Q: How can a small helical binder hold a surface of mostly nonpolar helices with charged side chains around the edge?

A: It has to fit the greasy patches while giving polar groups partners or water. Here the target is a TetR-type helix-turn-helix domain-containing protein from Bowdeniella. All structures and outcomes are a model's predictions, not measurements.

Q: Take this target: MRDALATTLDTLPFERITVVLLTKRAGVNRSTFYQHYATTSDLLIDLVNVRLDETGLAEFDPFELDISSEQPPEFVTKLTDFVESARPIYVSKLTTSAQNTLCVQFMAHLSSVFTHVLACRKPDYVSPLVFISAPALAGSITGPIWAWLQDPDPPAKEDMEGWLWKVIRLALRTRQERYMAREGCPGPVSLN

And this starting binder: SFEEVDRLYEEIKELLKKHRSEKEVELFERFYRVHRRNLSPEKMSKFFFSQYIHFKSAFKELEN

The predicted pose of the binder on its target:
């Protein structure tokens, strides 16, 4: 069903895409759709979340990344690749209502992903602050991405990657410094 | 309100000028202009407050 929605959006505005059309193109009956989704908007949100997860955003290890490097890791470049490829559909095929729903759900999904990545990979280092810092990081990524989507003369992809990677590096530096301090290792990583 | 958002924007911008490059400040100003044209004050507040907390914490300027 997700692939049927993705291909249908190439030719039809989202407001014209019905459950009947999607299930026919996916080769499933309508009851199968309603077992998983209440609306076509729920399917759209799921499609976006799956594409985000495919970037590797939910899979990185915050303690194995080289945060002193200015080179963005693969999940950052895959994230900007996805956003860039989605921009024509976002601009031309989605209503304002659908755009607003995606914005809210994108931020909520990132908050959940970063809570998992920052808390669950090193559970002995779960700070109560993760429930503040993960949403803060999610908002710090979502805001610039939405500005990039809406800008009629957008910044270069490389500039967006640099911004996003620096925002992420700053969050990871603070976490790494706390880990190293508890282990008795001095010296914060310098970021340029 | 937009007044509250604009005040928060100026605080973040000053924080960025203190710690970040001129190119990064210019990018942040671009994000602000786009958001100001396209978003309600409530939605802008969510992004800018998140960014404020993030940068304030990251630059160790939050007071405990």
């Amino acid at each position: 069903m997700r692939d049927a929605l993705a291909t249908t959006l190439d030719t039809l505005p989202f407001e014209r895409i019905t459950v009947v059309l999607l299930t026919k193109r996916a080769g499933v009956n309508r009851s199968t759709f309603y077992q998983h989704y209440a609306t076509t908007s729920d399917l759209l949100i799921d499609l976006v979340n799956v594409r985000l997860d495919e970037t590797g955003l939910a899979e990185f290890d915050p303690f194995e990344l080289d945060i002193s490097s200015e080179q963005p890791p693969e999940f950052v470049t895959k994230l900007t690749d996805f956003v860039e490829s989605a921009r024509p559909i976002y601009v031309s095929k989605l209503t304002t209502s659908a755009q607003n729903t995606l914005c809210v759900q994108f931020m909520a999904h990132l908050s959940s992903v970063f809570t998992h990545v920052l808390a669950c990979r090193k559970p002995d280092y779960v700070s109560p602050l993760v429930f503040i810092s993960a949403p803060a990081l999610a908002g710090s990524i979502t805001g610039p991405i939405w500005a990039w989507l809406q800008d009629p003369d957008p910044p270069a992809k490389e500039d967006m990657e640099g911004w996003l990677w620096k925002v992420i590096r700053l969050a990871l530096r603070t976490r790494q410094e706390r880990y190293m301090a508890r282990e008795g290792c001095p010296g914060p990583v310098s970021l340029n | 309100s937009f007044e509250e958002v604009d005040r928060l924007y100026e605080e973040i911008k000053e924080l960025l000028k203190k710690h970040r490059s001129e190119k990064e400040v210019e990018l942040f100003e671009r994000f602000y202009r786009v958001h100001r044209r396209n978003l309600s004050p409530e939605k802008m507040s969510k992004f800018f407050f998140s960014q404020y907390i993030h940068f304030k914490s990251a630059f160790k300027e939050l007071e405990n």

Does Val34→Ile + Phe47→Leu improve binding?

A: Yes, predicted binding goes up, making this the incumbent. Ile34, in the binder's helix 2, still meets target Ala147, Gln150 and Asp151. In helix 3, Leu47 trades target Cys103 and Met107 for Gly139, keeping Thr142 and Gly143. Leucine may fit this glycine-rich stretch better, but neither change is isolated.

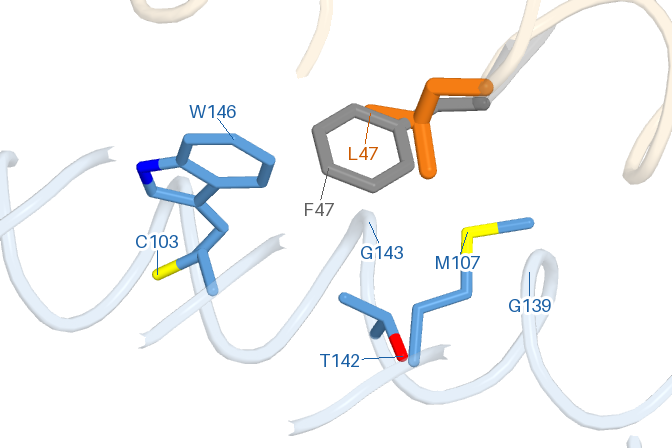
Phe47→Leu near target Met107, Gly139 and Gly143, with old side chains gray, new ones orange and target residues blue. Each close-up shows one of several predicted models, with close polar atoms joined by dashes; the description keeps to bonds found in a majority of the models.

Q: I can only afford improvements. Does Leu16→Val + Leu27→Glu qualify?

A: It doesn't; predicted binding plunges, with no reliable placement. Both binder leucines touch target Trp163 in the incumbent. Valine shortens helix 1's reach, while glutamate probably brings charge near that ring and target Asp159.

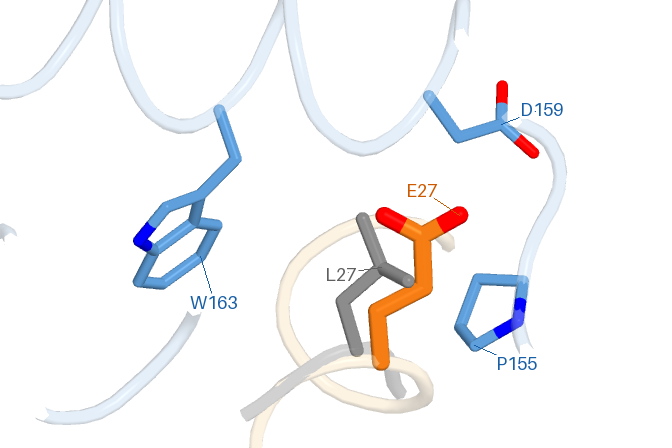
Leu27→Glu laid onto the earlier pose, beside target Pro155, Asp159 and Trp163.

Q: Does Leu16→Met + Phe28→Ala weaken or strengthen the grip?

A: It greatly weakens the predicted grip, leaving the pose uncertain. Both original residues contact target Trp163, and losing the phenyl ring plausibly opens a cavity.

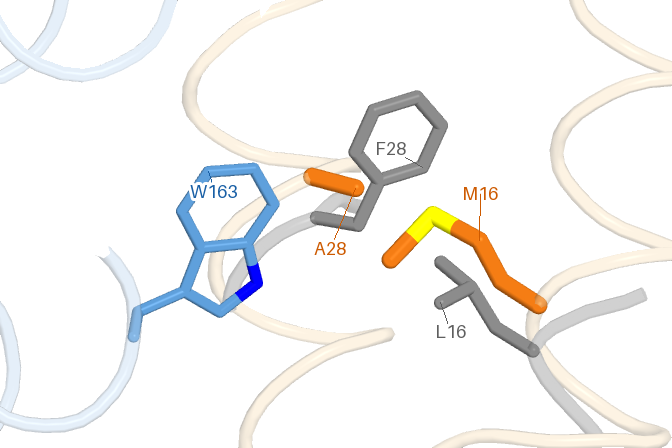
Leu16→Met + Phe28→Ala beside target Trp163.

Q: Is binding worse or better with His54→Leu + Phe55→Leu?

A: Far worse, the model predicts, and it settles on no pose. Binder His54 hydrogen-bonds to target Val167's backbone, which leucine's side chain cannot do. Phe55 covers target Trp163, Val167 and Leu170, so either loss could matter.

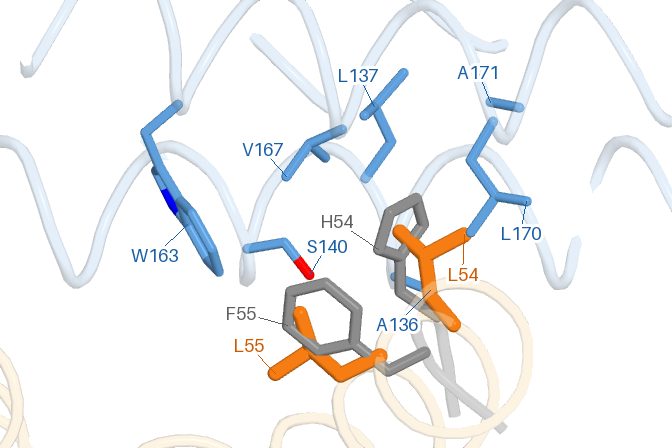
His54→Leu + Phe55→Leu near target Ser140, Trp163 and Val167.

Q: Does Lys43→His + Ser50→Gln push affinity up or down?

A: Up, in the prediction, so this becomes the incumbent. Binder position 43 shifts from target Asn100 to Val104. Ser50 only grazes the surface, whereas Gln50 rests against target Pro135 and Ala136 and hydrogen-bonds to the latter's backbone. That extra reach may help, though the credit is shared.

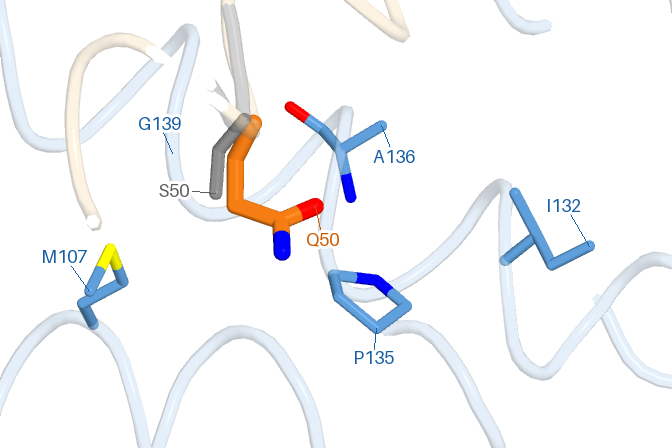
Ser50→Gln near target Pro135 and Ala136.

Q: Does Gln50→Gly + Phe55→Leu make it bind better?

A: No, modelled binding is far worse, without a trustworthy pose. Glycine removes the binder's hydrogen-bonding amide and may loosen helix 3. Phe55→Leu appears in a second steep loss, though again accompanied.

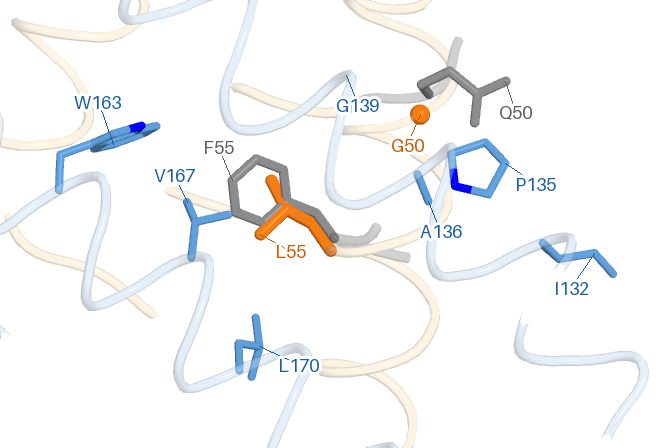
Gln50→Gly + Phe55→Leu near target Ala136, Trp163 and Leu170.

Q: Would Leu47→Ser + Gln50→Tyr qualify as an improvement?

A: It wouldn't; expected binding collapses and placement is unresolved. Serine probably leaves target Thr142 and Gly143 uncovered, while tyrosine may be too bulky against target Pro135 and Ala136.

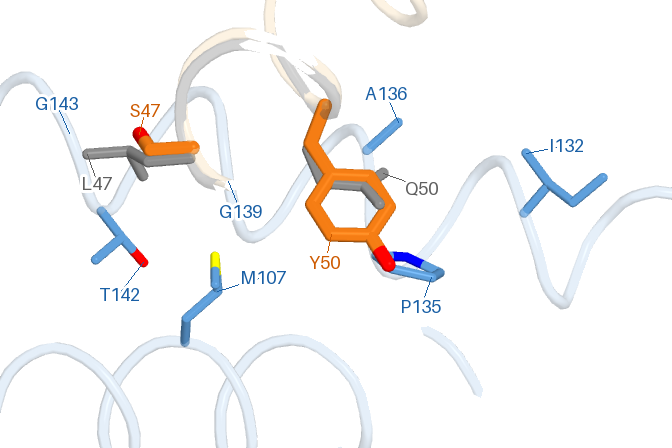
Leu47→Ser + Gln50→Tyr near target Pro135, Ala136 and Gly143.

Q: Does Glu24→Met + Leu62→Lys loosen or tighten the hold?

A: It loosens the predicted hold. Binder Met24 still touches target Trp163 but cannot keep glutamate's salt bridge to Lys166. Lys62 loses leucine's contact with target Arg173, perhaps through charge repulsion.

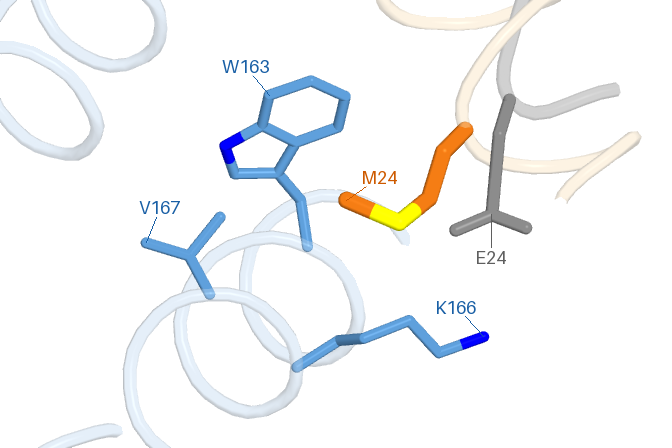
Glu24→Met beside target Trp163 and Lys166.

Q: Is His54→Met + Glu61→Ser worse or better?

A: Far worse for computed binding. Binder Met54 stays against target Ala136, Ser140 and Val167 but loses Ala171 and the backbone hydrogen bond. Ser61 only brushes target Thr174 and forfeits a salt bridge to Arg178. Both nonpolar replacements of His54 accompany large losses, suggesting its polar ring matters.

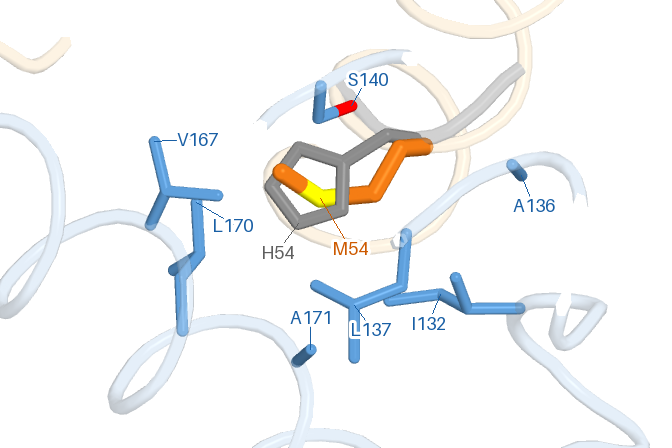
His54→Met near target Ala136, Val167 and Ala171.

Q: Which way does Ile34→Val + His43→Ile move affinity?

A: Up, as modelled, giving a new incumbent. Binder position 34 reverts with the same neighbors. Ile43 reaches target Asn100 as well as Val104, and binder Leu47 swaps Gly139 for Met107. Better nonpolar fit at 43 is a plausible, unisolated cause.

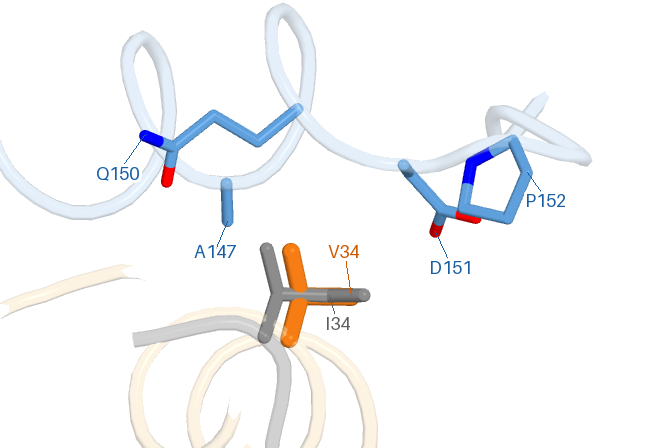
Ile34→Val beside target Ala147, Gln150 and Asp151.

Q: Does Leu27→Ser + His35→Lys improve binding?

A: No, predicted binding drops sharply, with no dependable pose. In the incumbent, His35 hydrogen-bonds to target Gly143's backbone beside Trp146 and Ala147, a spot that may not suit a long, charged lysine. Serine also removes Leu27's nonpolar cover for target Pro155 and Trp163.

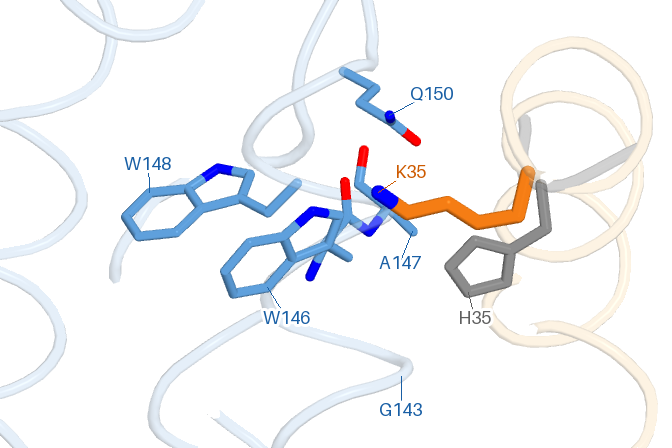
His35→Lys laid onto the earlier pose, near target Gly143, Trp146 and Ala147.

Q: Is Arg30→Tyr + Gln51→Ser worth the budget?

A: It isn't; predicted binding goes down. Binder Tyr30 hydrogen-bonds to target Asp151 but loses arginine's salt bridge there and its bond to Asp153's backbone. Ser51 still meets target Ser140, so the lost charge is the likelier cause.

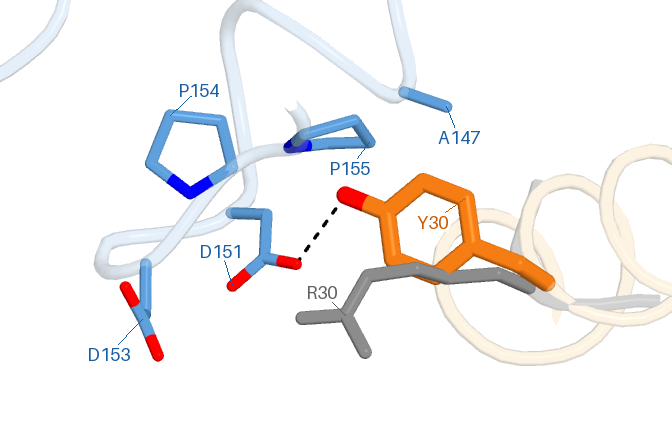
Arg30→Tyr beside target Asp151, Asp153 and Pro155.

Q: Does Phe28→Val + Leu39→His weaken or strengthen the grip?

A: It weakens the modelled grip greatly. In a binder loop, His39 replaces glancing contacts with hydrogen bonds to target Asn100 and Gln150. Val28 still touches target Trp163, but binder Leu16 no longer does, and the salt bridge from binder Lys23 to Asp159 goes. New hydrogen bonds apparently cannot offset disturbed packing.

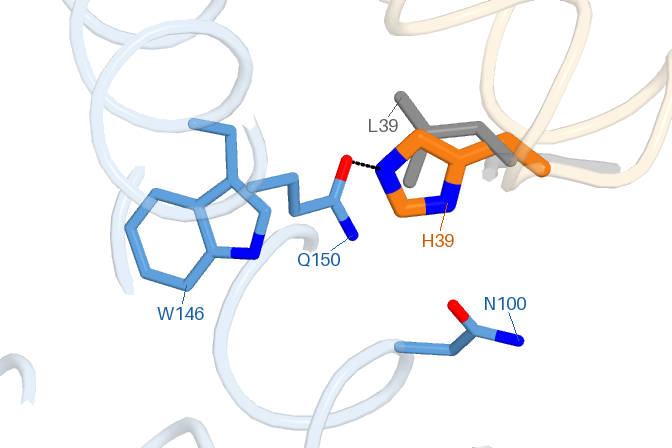
Leu39→His near target Asn100, Trp146 and Gln150.

Q: Is binding worse or better with Phe28→Met + Phe31→Met?

A: Worse, by prediction. Both binder methionines reach target Trp163, but position 31 loses Met160, and binder His35 loses Trp146. Flexible chains may fill this space less well than rings.

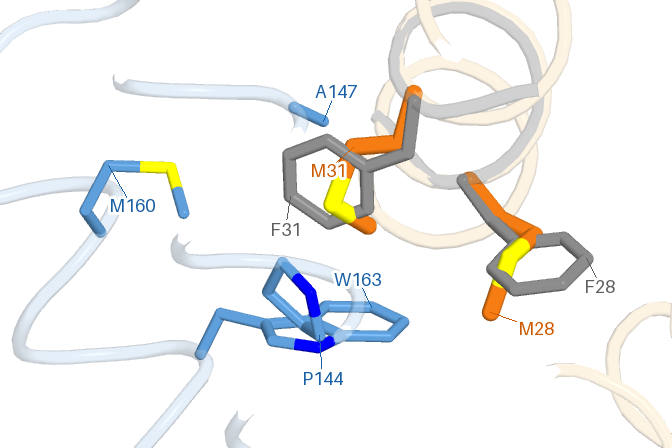
Phe28→Met + Phe31→Met near target Pro144, Met160 and Trp163.

Q: Does Arg30→His + Gln51→Asn push affinity up or down?

A: Far down, in the model, and the binder shifts. His30 has no stable target partner, unlike arginine, while position 51 moves from target Ser140 to Thr115 and Phe131. Losing the Asp151 salt bridge may contribute, but the contacts don't explain the shift.

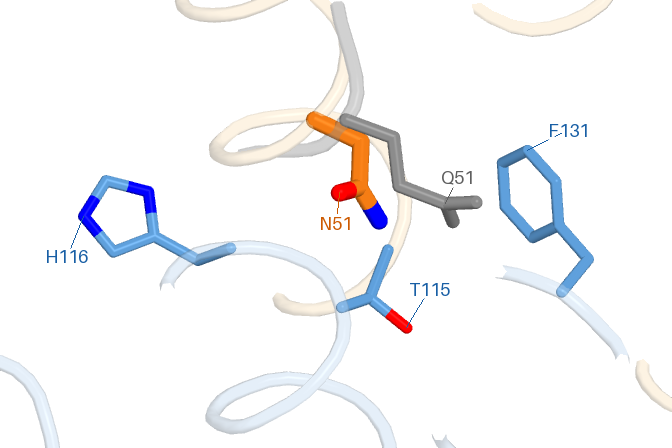
Gln51→Asn with the old binder laid onto the new pose, near target Thr115, His116 and Phe131.

Q: Does Phe31→Met + Glu61→Leu make it bind better?

A: No, predicted binding stays about the same, so the incumbent stands. Binder Met31 exchanges target Met160 for Gly143. Leu61 loses a hydrogen bond to target Thr174 but also removes a negative charge near Glu177. Unless these changes offset each other, the earlier double-methionine loss points toward position 28.

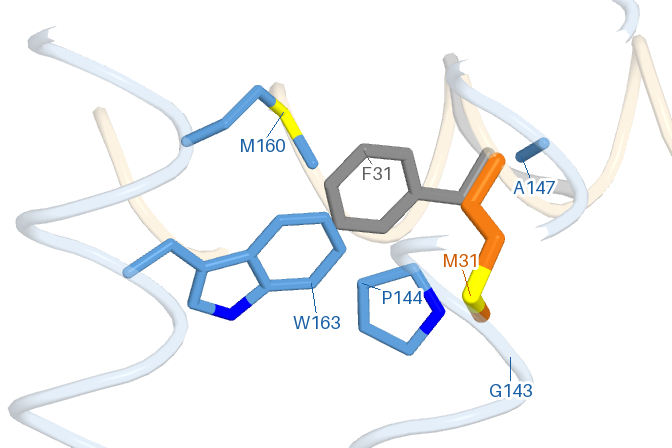
Phe31→Met near target Gly143, Met160 and Trp163.

Q: Which design is best overall?

A: The incumbent, carrying Lys43→Ile + Phe47→Leu + Ser50→Gln, has a confidently modelled interface and far better predicted binding than the start: SFEEVDRLYEEIKELLKKHRSEKEVELFERFYRVHRRNLSPEIMSKLFFQQYIHFKSAFKELEN

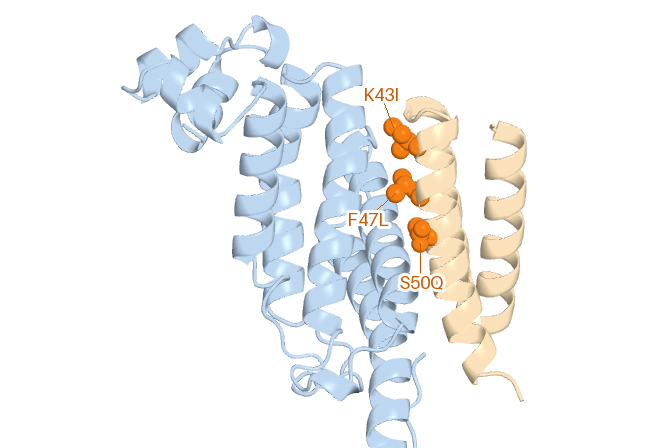
The final complex, with the target pale blue, the binder pale orange and side chains differing from the start as orange spheres.

Q: What does this target want from a binder?

A: Every mutant pairs two changes, so individual roles are inferred. The predictions favor surrounding target Trp163 with binder Leu16, Leu27, Phe28, Phe31 and Phe55, with methionine possibly tolerable at 31. They favor aliphatic Ile43 and Leu47 against target Val104, Met107 and Gly143, and hydrogen bonds to the target backbone from binder His35, Gln50 and His54. At the rim, they favor binder Lys23, Glu24 and Arg30 opposite target Asp159, Lys166 and Asp151. They disfavor small or polar replacements in the nonpolar cluster, loss of those backbone bonds, and giving up the salt bridges at 24 and 30.